# Mutating a minibinder against a single-stranded DNA-binding protein

The target was a single-stranded DNA-binding protein from the Terrabacteria group: MIDYEYRSGHLAADPELRYTPSGTPVVNFTLIQSSKYYDQQQATWVTSARSVVDVVLWDKKFDNGDVIPWTVWATEVLRKGSHVVVHGRLLQRSWQNQQGENRYKTEFRAESVFVSLAEVATSDTPPNAGMGGGAASAPGAPPF

The starting design was a helical minibinder of 89 residues: MRRRRYDNYYLRNMLFRLLRRAYRRGDRRRFRNFYEVFREAARILREAVEQFGDGEDFRELYEEMAEQLEELEEMARELEEEEERERRR

Structure prediction before any mutation:
């Protein structure tokens, strides 16, 4: 029972579209976040943390074969600096690399991504052609 | 420099367009599947607006989703009424 969470922040780079060995699309992006809570005694919002989290986004598939292609749409809309809120769950994946070493990655599996209207002006920079957030996987990275 | 608003609404607008298309084609199951996703997203966004101090940054988006949701609710009722009439025959 992993709790659903909200994260608010900005994309560190353009999202990356990848495909699993079975051909399923998946999008990754890195979110630079600030966590805030309301302090009723001070009547103000307090920043509790600033962190970097890796977000993973899959398409939504239904039993009848329908698909909402979140992955394709996200790559068309999101850019470095996009201000978003995501709703999902923080999960850890594990695997063994080619040297047999255990490797771990904590990822936020997003179910919803919303783009902030207040940050549209700051994210209105044209996307750079040919600029990716990631190249080929480094040794020890997940197979997808 | 003019601000651009297209990217703000693209994910939401794409889903809304698929819903309208499913409605026009009478594809009730696809409409219900996508409608559930849209409605839940709107609920989630409302909660985000309420819980975060900078929630005002997302309030306009929520209000636009809520307007679209009202239109979708009318479409859902119409599809249910058509299905009910077909069952009575």

All structures and binding effects described here came from computation, not experiment.

The site spanned strands, loops and a helical stretch of the target. Binder helix 1 lay along target Trp73 and Val77, helix 2 ran from target Phe62 and Asp66 toward Phe114 and Tyr6, and helix 3 met target Val85 and Ser116. Each step mutated the incumbent, the best design so far, and was compared with it.

## Step 1: M14A/F58L

M14A/F58L was predicted to bind worse. In helix 1, Ala14 still touched target Trp73. In helix 3, Phe58 had covered target His83, Val84, Val85, Val115 and Ser116, whereas the smaller leucine reached only Val85. Either truncation could have contributed.

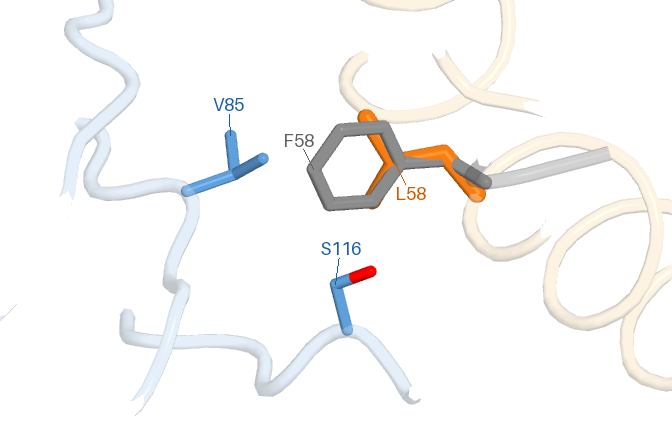
F58L near target Val85 and Ser116, with the old binder overlaid on the new pose, the old side chain gray, the new orange and target residues blue. Only one of the repeated predictions is pictured each time, with dashes for its possible hydrogen bonds; only those that persist from model to model count as bonds in the text.

## Step 2: F34Y/L45V

A large predicted loss followed F34Y/L45V, and the binder could not be placed reliably. In helix 2, Phe34 had contacted target Phe62, Asp66 and Ile68, and Leu45 had met target Phe114. The added hydroxyl and the shorter, β-branched valine could not be judged separately.

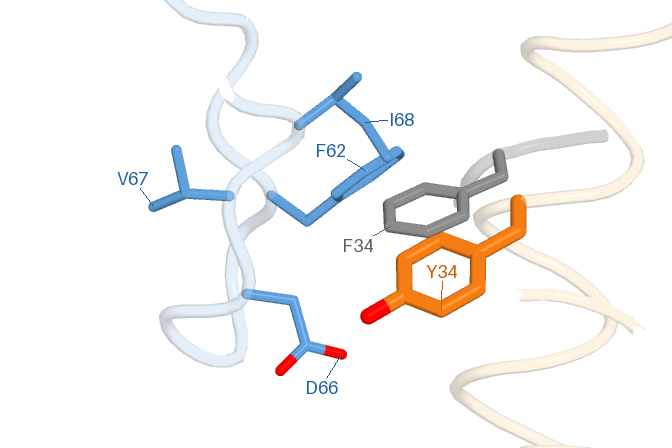
F34Y with target Phe62, Asp66, Val67 and Ile68.

## Step 3: N33L/E60W

N33L/E60W was predicted to be strongly deleterious. Leu33 in helix 2 kept contact with target Phe62 but lacked the amide that had hydrogen-bonded to target Asn64. In helix 3, bulky Trp60 only grazed target Leu117, which glutamate had rested against.

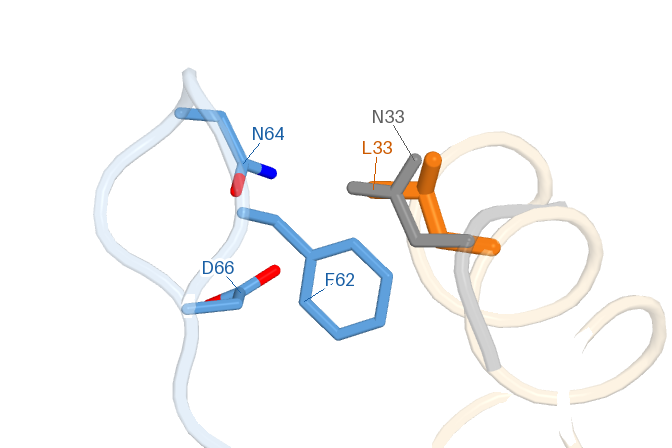
N33L with target Phe62, Asn64 and Asp66.

## Step 4: R3A/R29V

The R3A/R29V variant was predicted to bind much worse. Arg3 in helix 1 had merely brushed target Asp124, and alanine made no lasting contact. Val29 in helix 2 scarcely reached arginine's former partner, target Asn64. The pose shifted, and binder Asp57 lost its backbone hydrogen bond to target Ser116.

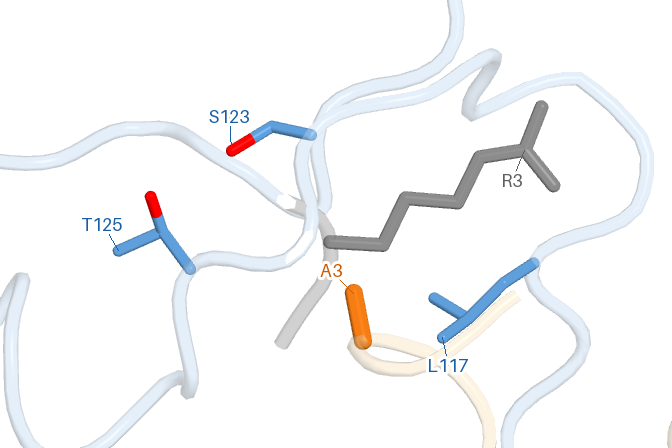
R3A near target Leu117, Ser123 and Thr125, with the old binder overlaid on the new pose.

## Step 5: R3N/R30Y

R3N/R30Y brought a large predicted loss, leaving the pose uncertain. Tyrosine could not reproduce the salt bridge between Arg30 in helix 2 and target Asp66. That was a plausible cause, although binder Arg3 was also replaced.

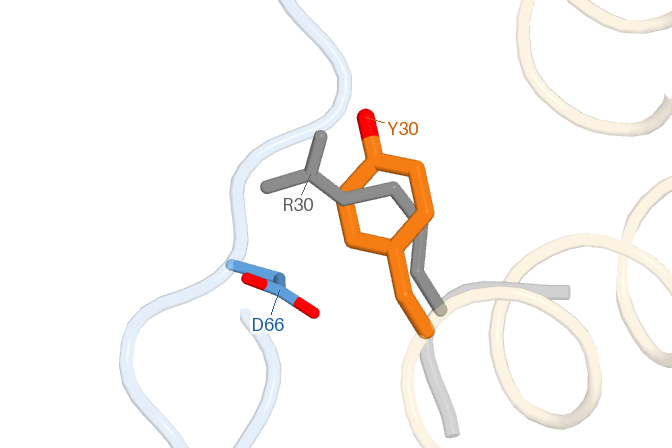
R30Y with target Asp66.

## Step 6: D7N/F58I

With D7N/F58I, predicted binding was far worse. Asn7 in helix 1 settled against target Val77, which aspartate had only skimmed. Ile58 retained just target Ser116 from the ring's broad footprint, and binder Asp57 lost its bond to that serine. Isoleucine probably suited this patch poorly.

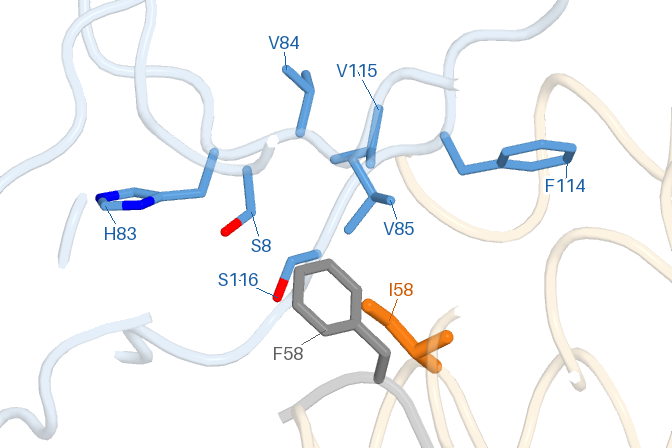
F58I with target Ser8, His83, Val84, Val85, Phe114, Val115 and Ser116.

## Step 7: R2H/N33L

R2H/N33L was predicted to be strongly deleterious and gave no dependable binding geometry. Binder Arg2 had made no stable target contact, so suspicion fell on N33L, which again removed the hydrogen-bonding partner of target Asn64.

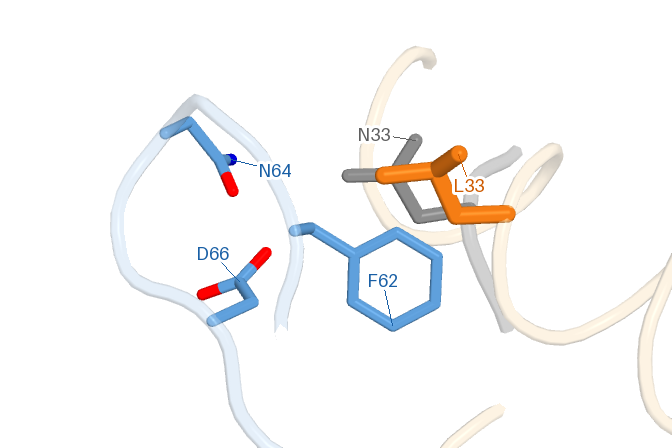
N33L near target Phe62, Asn64 and Asp66, with the variant overlaid on the earlier pose.

## Step 8: A48D/F52D

A48D/F52D was predicted to bind far worse, with no trustworthy placement. Ala48 in helix 2 and Phe52 in the following loop had both rested on target Tyr6. Carboxylates are costly to strip of water and probably made poor neighbours for that ring.

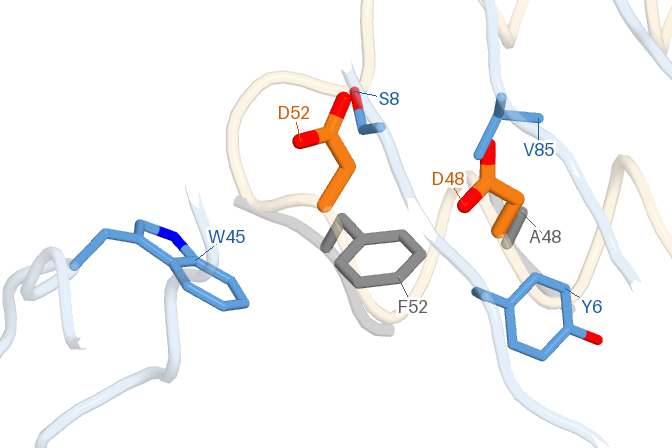
A48D/F52D near target Tyr6, Ser8, Trp45 and Val85, with the variant overlaid on the earlier pose.

## Step 9: F34Y/A41E

F34Y/A41E gave a predicted gain and became the incumbent. Tyr34 stayed against target Phe62 and Ile68 and hydrogen-bonded to the backbone of target Val67. In helix 2, Ala41 had touched only target Phe114, while the longer Glu41 also hydrogen-bonded to target Ser112. Both apparently found available polar partners, though their shares were unresolved. Since Tyr34 was accommodated here, L45V became the likelier explanation for step 2.

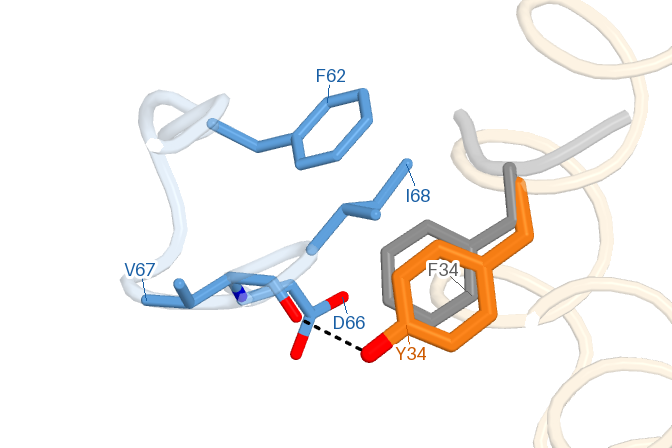
F34Y with target Phe62, Asp66, Val67 and Ile68.

## Step 10: R5M/E41F

R5M/E41F was predicted to be deleterious. Binder position 5 made no persistent contact before or after. Phe41 leaned on target Val113 and Phe114 but could not hydrogen-bond to Ser112. The pose moved and binder Tyr34 lost its bond to target Val67, suggesting that nonpolar bulk did not replace these polar anchors.

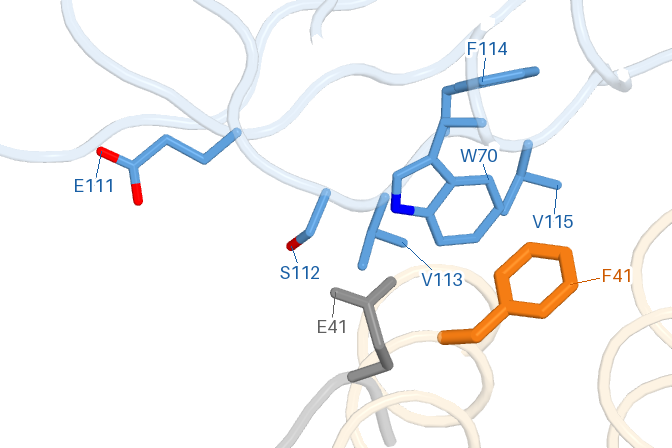
E41F with target Trp70, Glu111, Ser112, Val113, Phe114 and Val115.

## Step 11: I44L/A48S

I44L/A48S was predicted to be neutral and was not kept. In helix 2, Leu44 preserved isoleucine's contacts with target Tyr6, His87 and Phe114, including a backbone hydrogen bond to Tyr6. Ser48, like alanine, sat against target Tyr6. Similar size probably explained the tolerance.

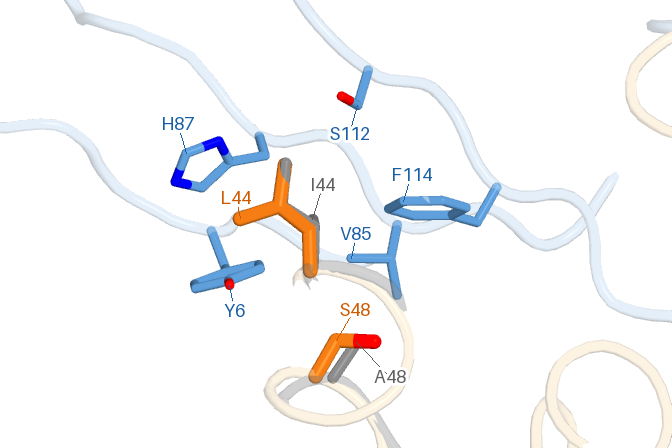
I44L/A48S near target Tyr6, Val85, His87, Ser112 and Phe114, with the old binder overlaid on the new pose.

## Step 12: Y6D/Y9G

Y6D/Y9G was predicted to bind better and was carried forward as the incumbent. In helix 1, binder Tyr6 had contacted target Val120 and Tyr9 had brushed target Val77, but neither replacement held a target contact. Nearby, binder Asn8 gained target Leu117, while Tyr10 gained target Trp73 and a hydrogen bond to Glu76. Removing the rings may have let the helix settle differently, an indirect effect.

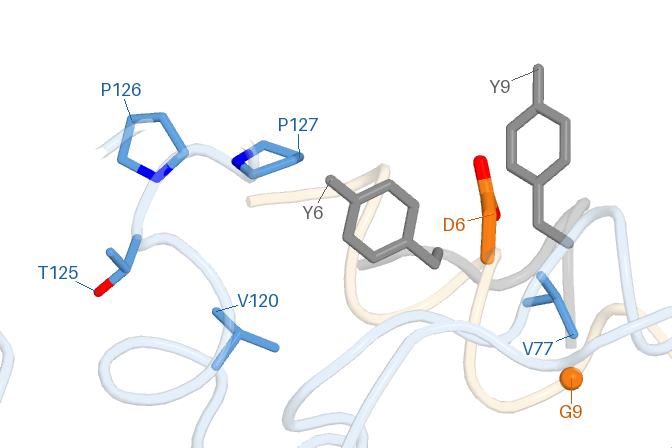
Y6D/Y9G with target Val77, Val120, Thr125, Pro126 and Pro127.

## Step 13: R30K/D57G

A predicted loss accompanied R30K/D57G. Lys30 preserved the salt bridge to target Asp66. Asp57 in helix 3 had hydrogen-bonded to target Ser116 and the backbone of Leu117 and Ala118, bonds that glycine gave up. Binder Tyr10 also lost target Trp73 and Glu76, so the cause was ambiguous.

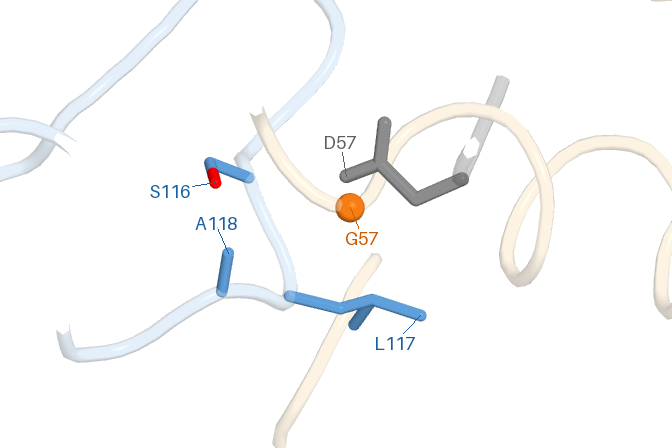
D57G with target Ser116, Leu117 and Ala118.

## Step 14: R12F/L45D

R12F/L45D was predicted to bind much worse. Position 12 in helix 1 remained without a regular target partner. Asp45 still met target Phe114, but put a charge where leucine had offered hydrocarbon. Together with step 2, this suggested that the ring favored a long nonpolar neighbour.

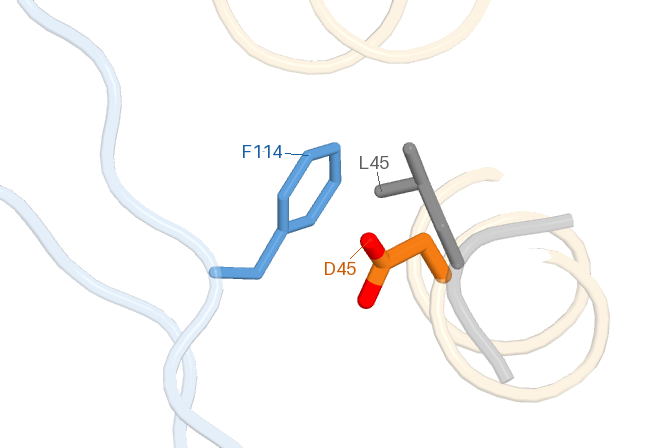
L45D with target Phe114.

## Step 15: R12Q/D57G

R12Q/D57G produced no clear predicted change, and the incumbent stayed. Gly57 again forfeited aspartate's hydrogen bonds. Unlike arginine, Gln12 contacted target Phe114 and hydrogen-bonded to the backbone of Val113, while binder Gly9 bonded to target Val115 through their backbones. These additions may have compensated, or Asp57 may have mattered less than its contacts implied.

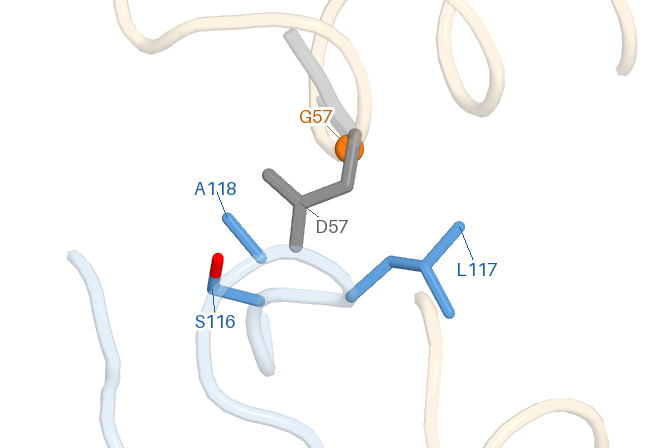
D57G with target Ser116, Leu117 and Ala118.

## Step 16: L18I/F58K

For L18I/F58K, the predicted loss was large. Ile18 in helix 1 lost leucine's contact with target Trp73. Lys58 left the patch of target Val85, Phe114, Val115 and Ser116, and the pose shifted. A charged side chain probably suited that mostly nonpolar surface poorly, though both mutations removed packing.

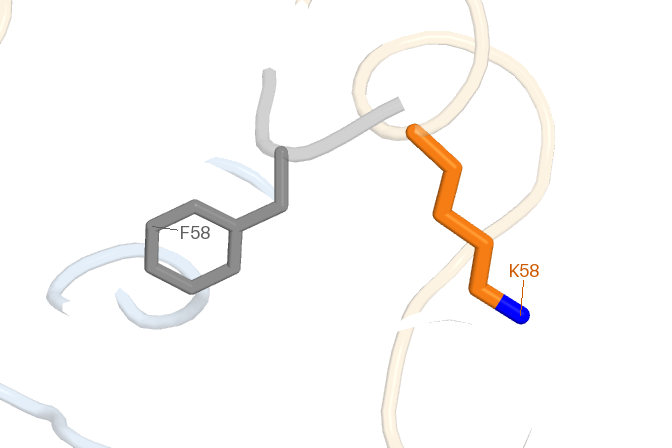
F58K, with the old binder overlaid on the new pose and no target residue close enough to draw.

## Step 17: N8S/F58L

N8S/F58L was predicted to be neutral and was not adopted. Ser8 in binder helix 1 lost asparagine's hydrogen bond to the backbone of target Val115 but touched Val115 and Leu117. Leu58 only skimmed target Val85 and Phe114. The contacts did not explain this tolerance, which cautioned against blaming step 1 on F58L alone.

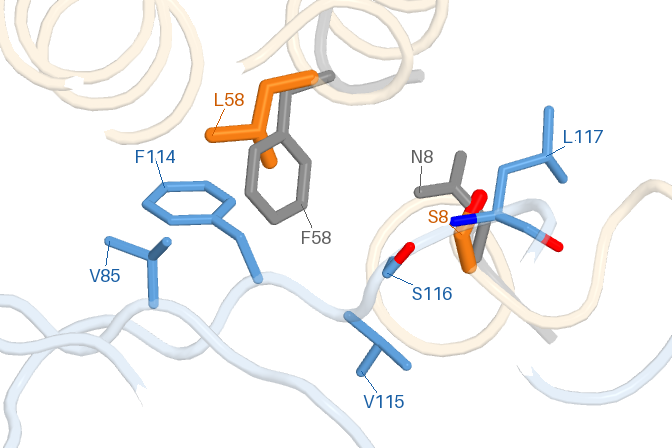
N8S/F58L with target Val85, Phe114, Val115, Ser116 and Leu117.

## Step 18: R4K/N8H

R4K/N8H left predicted binding about the same, so the incumbent remained. Lys4 in helix 1 lay more closely against target Leu117 than arginine had. His8 kept contact with that leucine but lost the bond to target Val115, which again appeared dispensable.

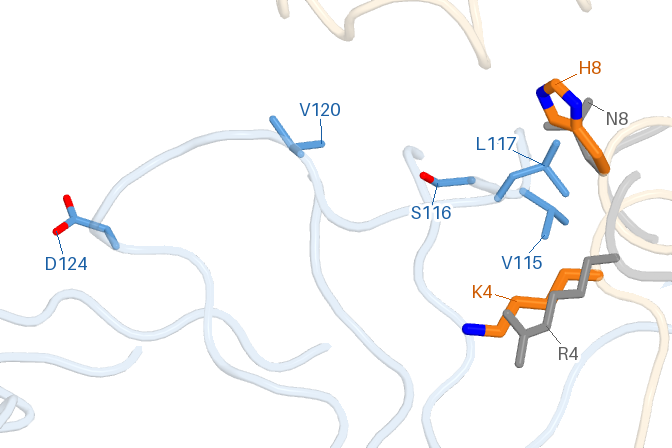
R4K/N8H with target Val115, Ser116, Leu117, Val120 and Asp124.

## The final design and the target's preferences

The best design came from step 12 and carried Y6D/Y9G/F34Y/A41E: MRRRRDDNGYLRNMLFRLLRRAYRRGDRRRFRNYYEVFREEARILREAVEQFGDGEDFRELYEEMAEQLEELEEMARELEEEEERERRR

It was predicted to bind far better than the start, with a confidently modelled interface.

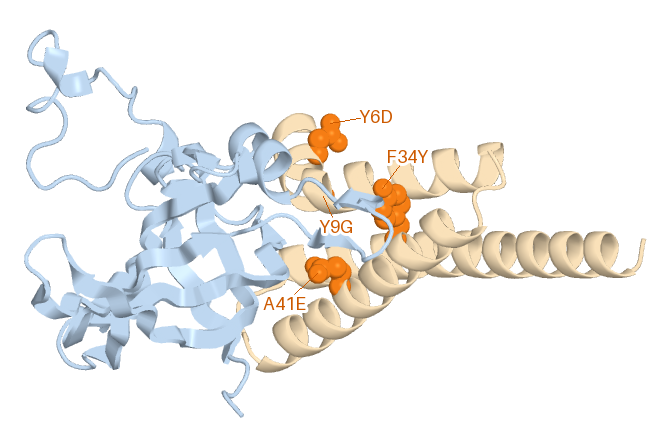
The final complex, with the target pale blue, the binder pale orange and side chains that differ from the start as orange spheres.

Because mutations came in pairs, preferences at single positions remained inferences. The predictions favored nonpolar cover for the target's aromatic rings: binder Tyr10, Leu11, Met14, Leu15 and Leu18 around target Trp73, Leu45 against target Phe114, and Ile44 or Leu44 with Phe52 against target Tyr6. Binder position 48 accepted small, uncharged side chains. Phenylalanine was the safest choice at binder position 58, with leucine tolerated in one setting.

Around this packing, the predictions favored specific polar partners: binder Tyr34 for the backbone of target Val67, Glu41 for target Ser112, Asn33 for target Asn64, and probably a positive charge at position 30 for target Asp66. Support for binder Asp57 was mixed, and position 8 was permissive.

The predictions argued against charges at binder positions 45, 48, 52 and 58, β-branched residues at 45 and 58, and nonpolar replacements at 33 and 41. They also favored dropping the tyrosines at binder positions 6 and 9.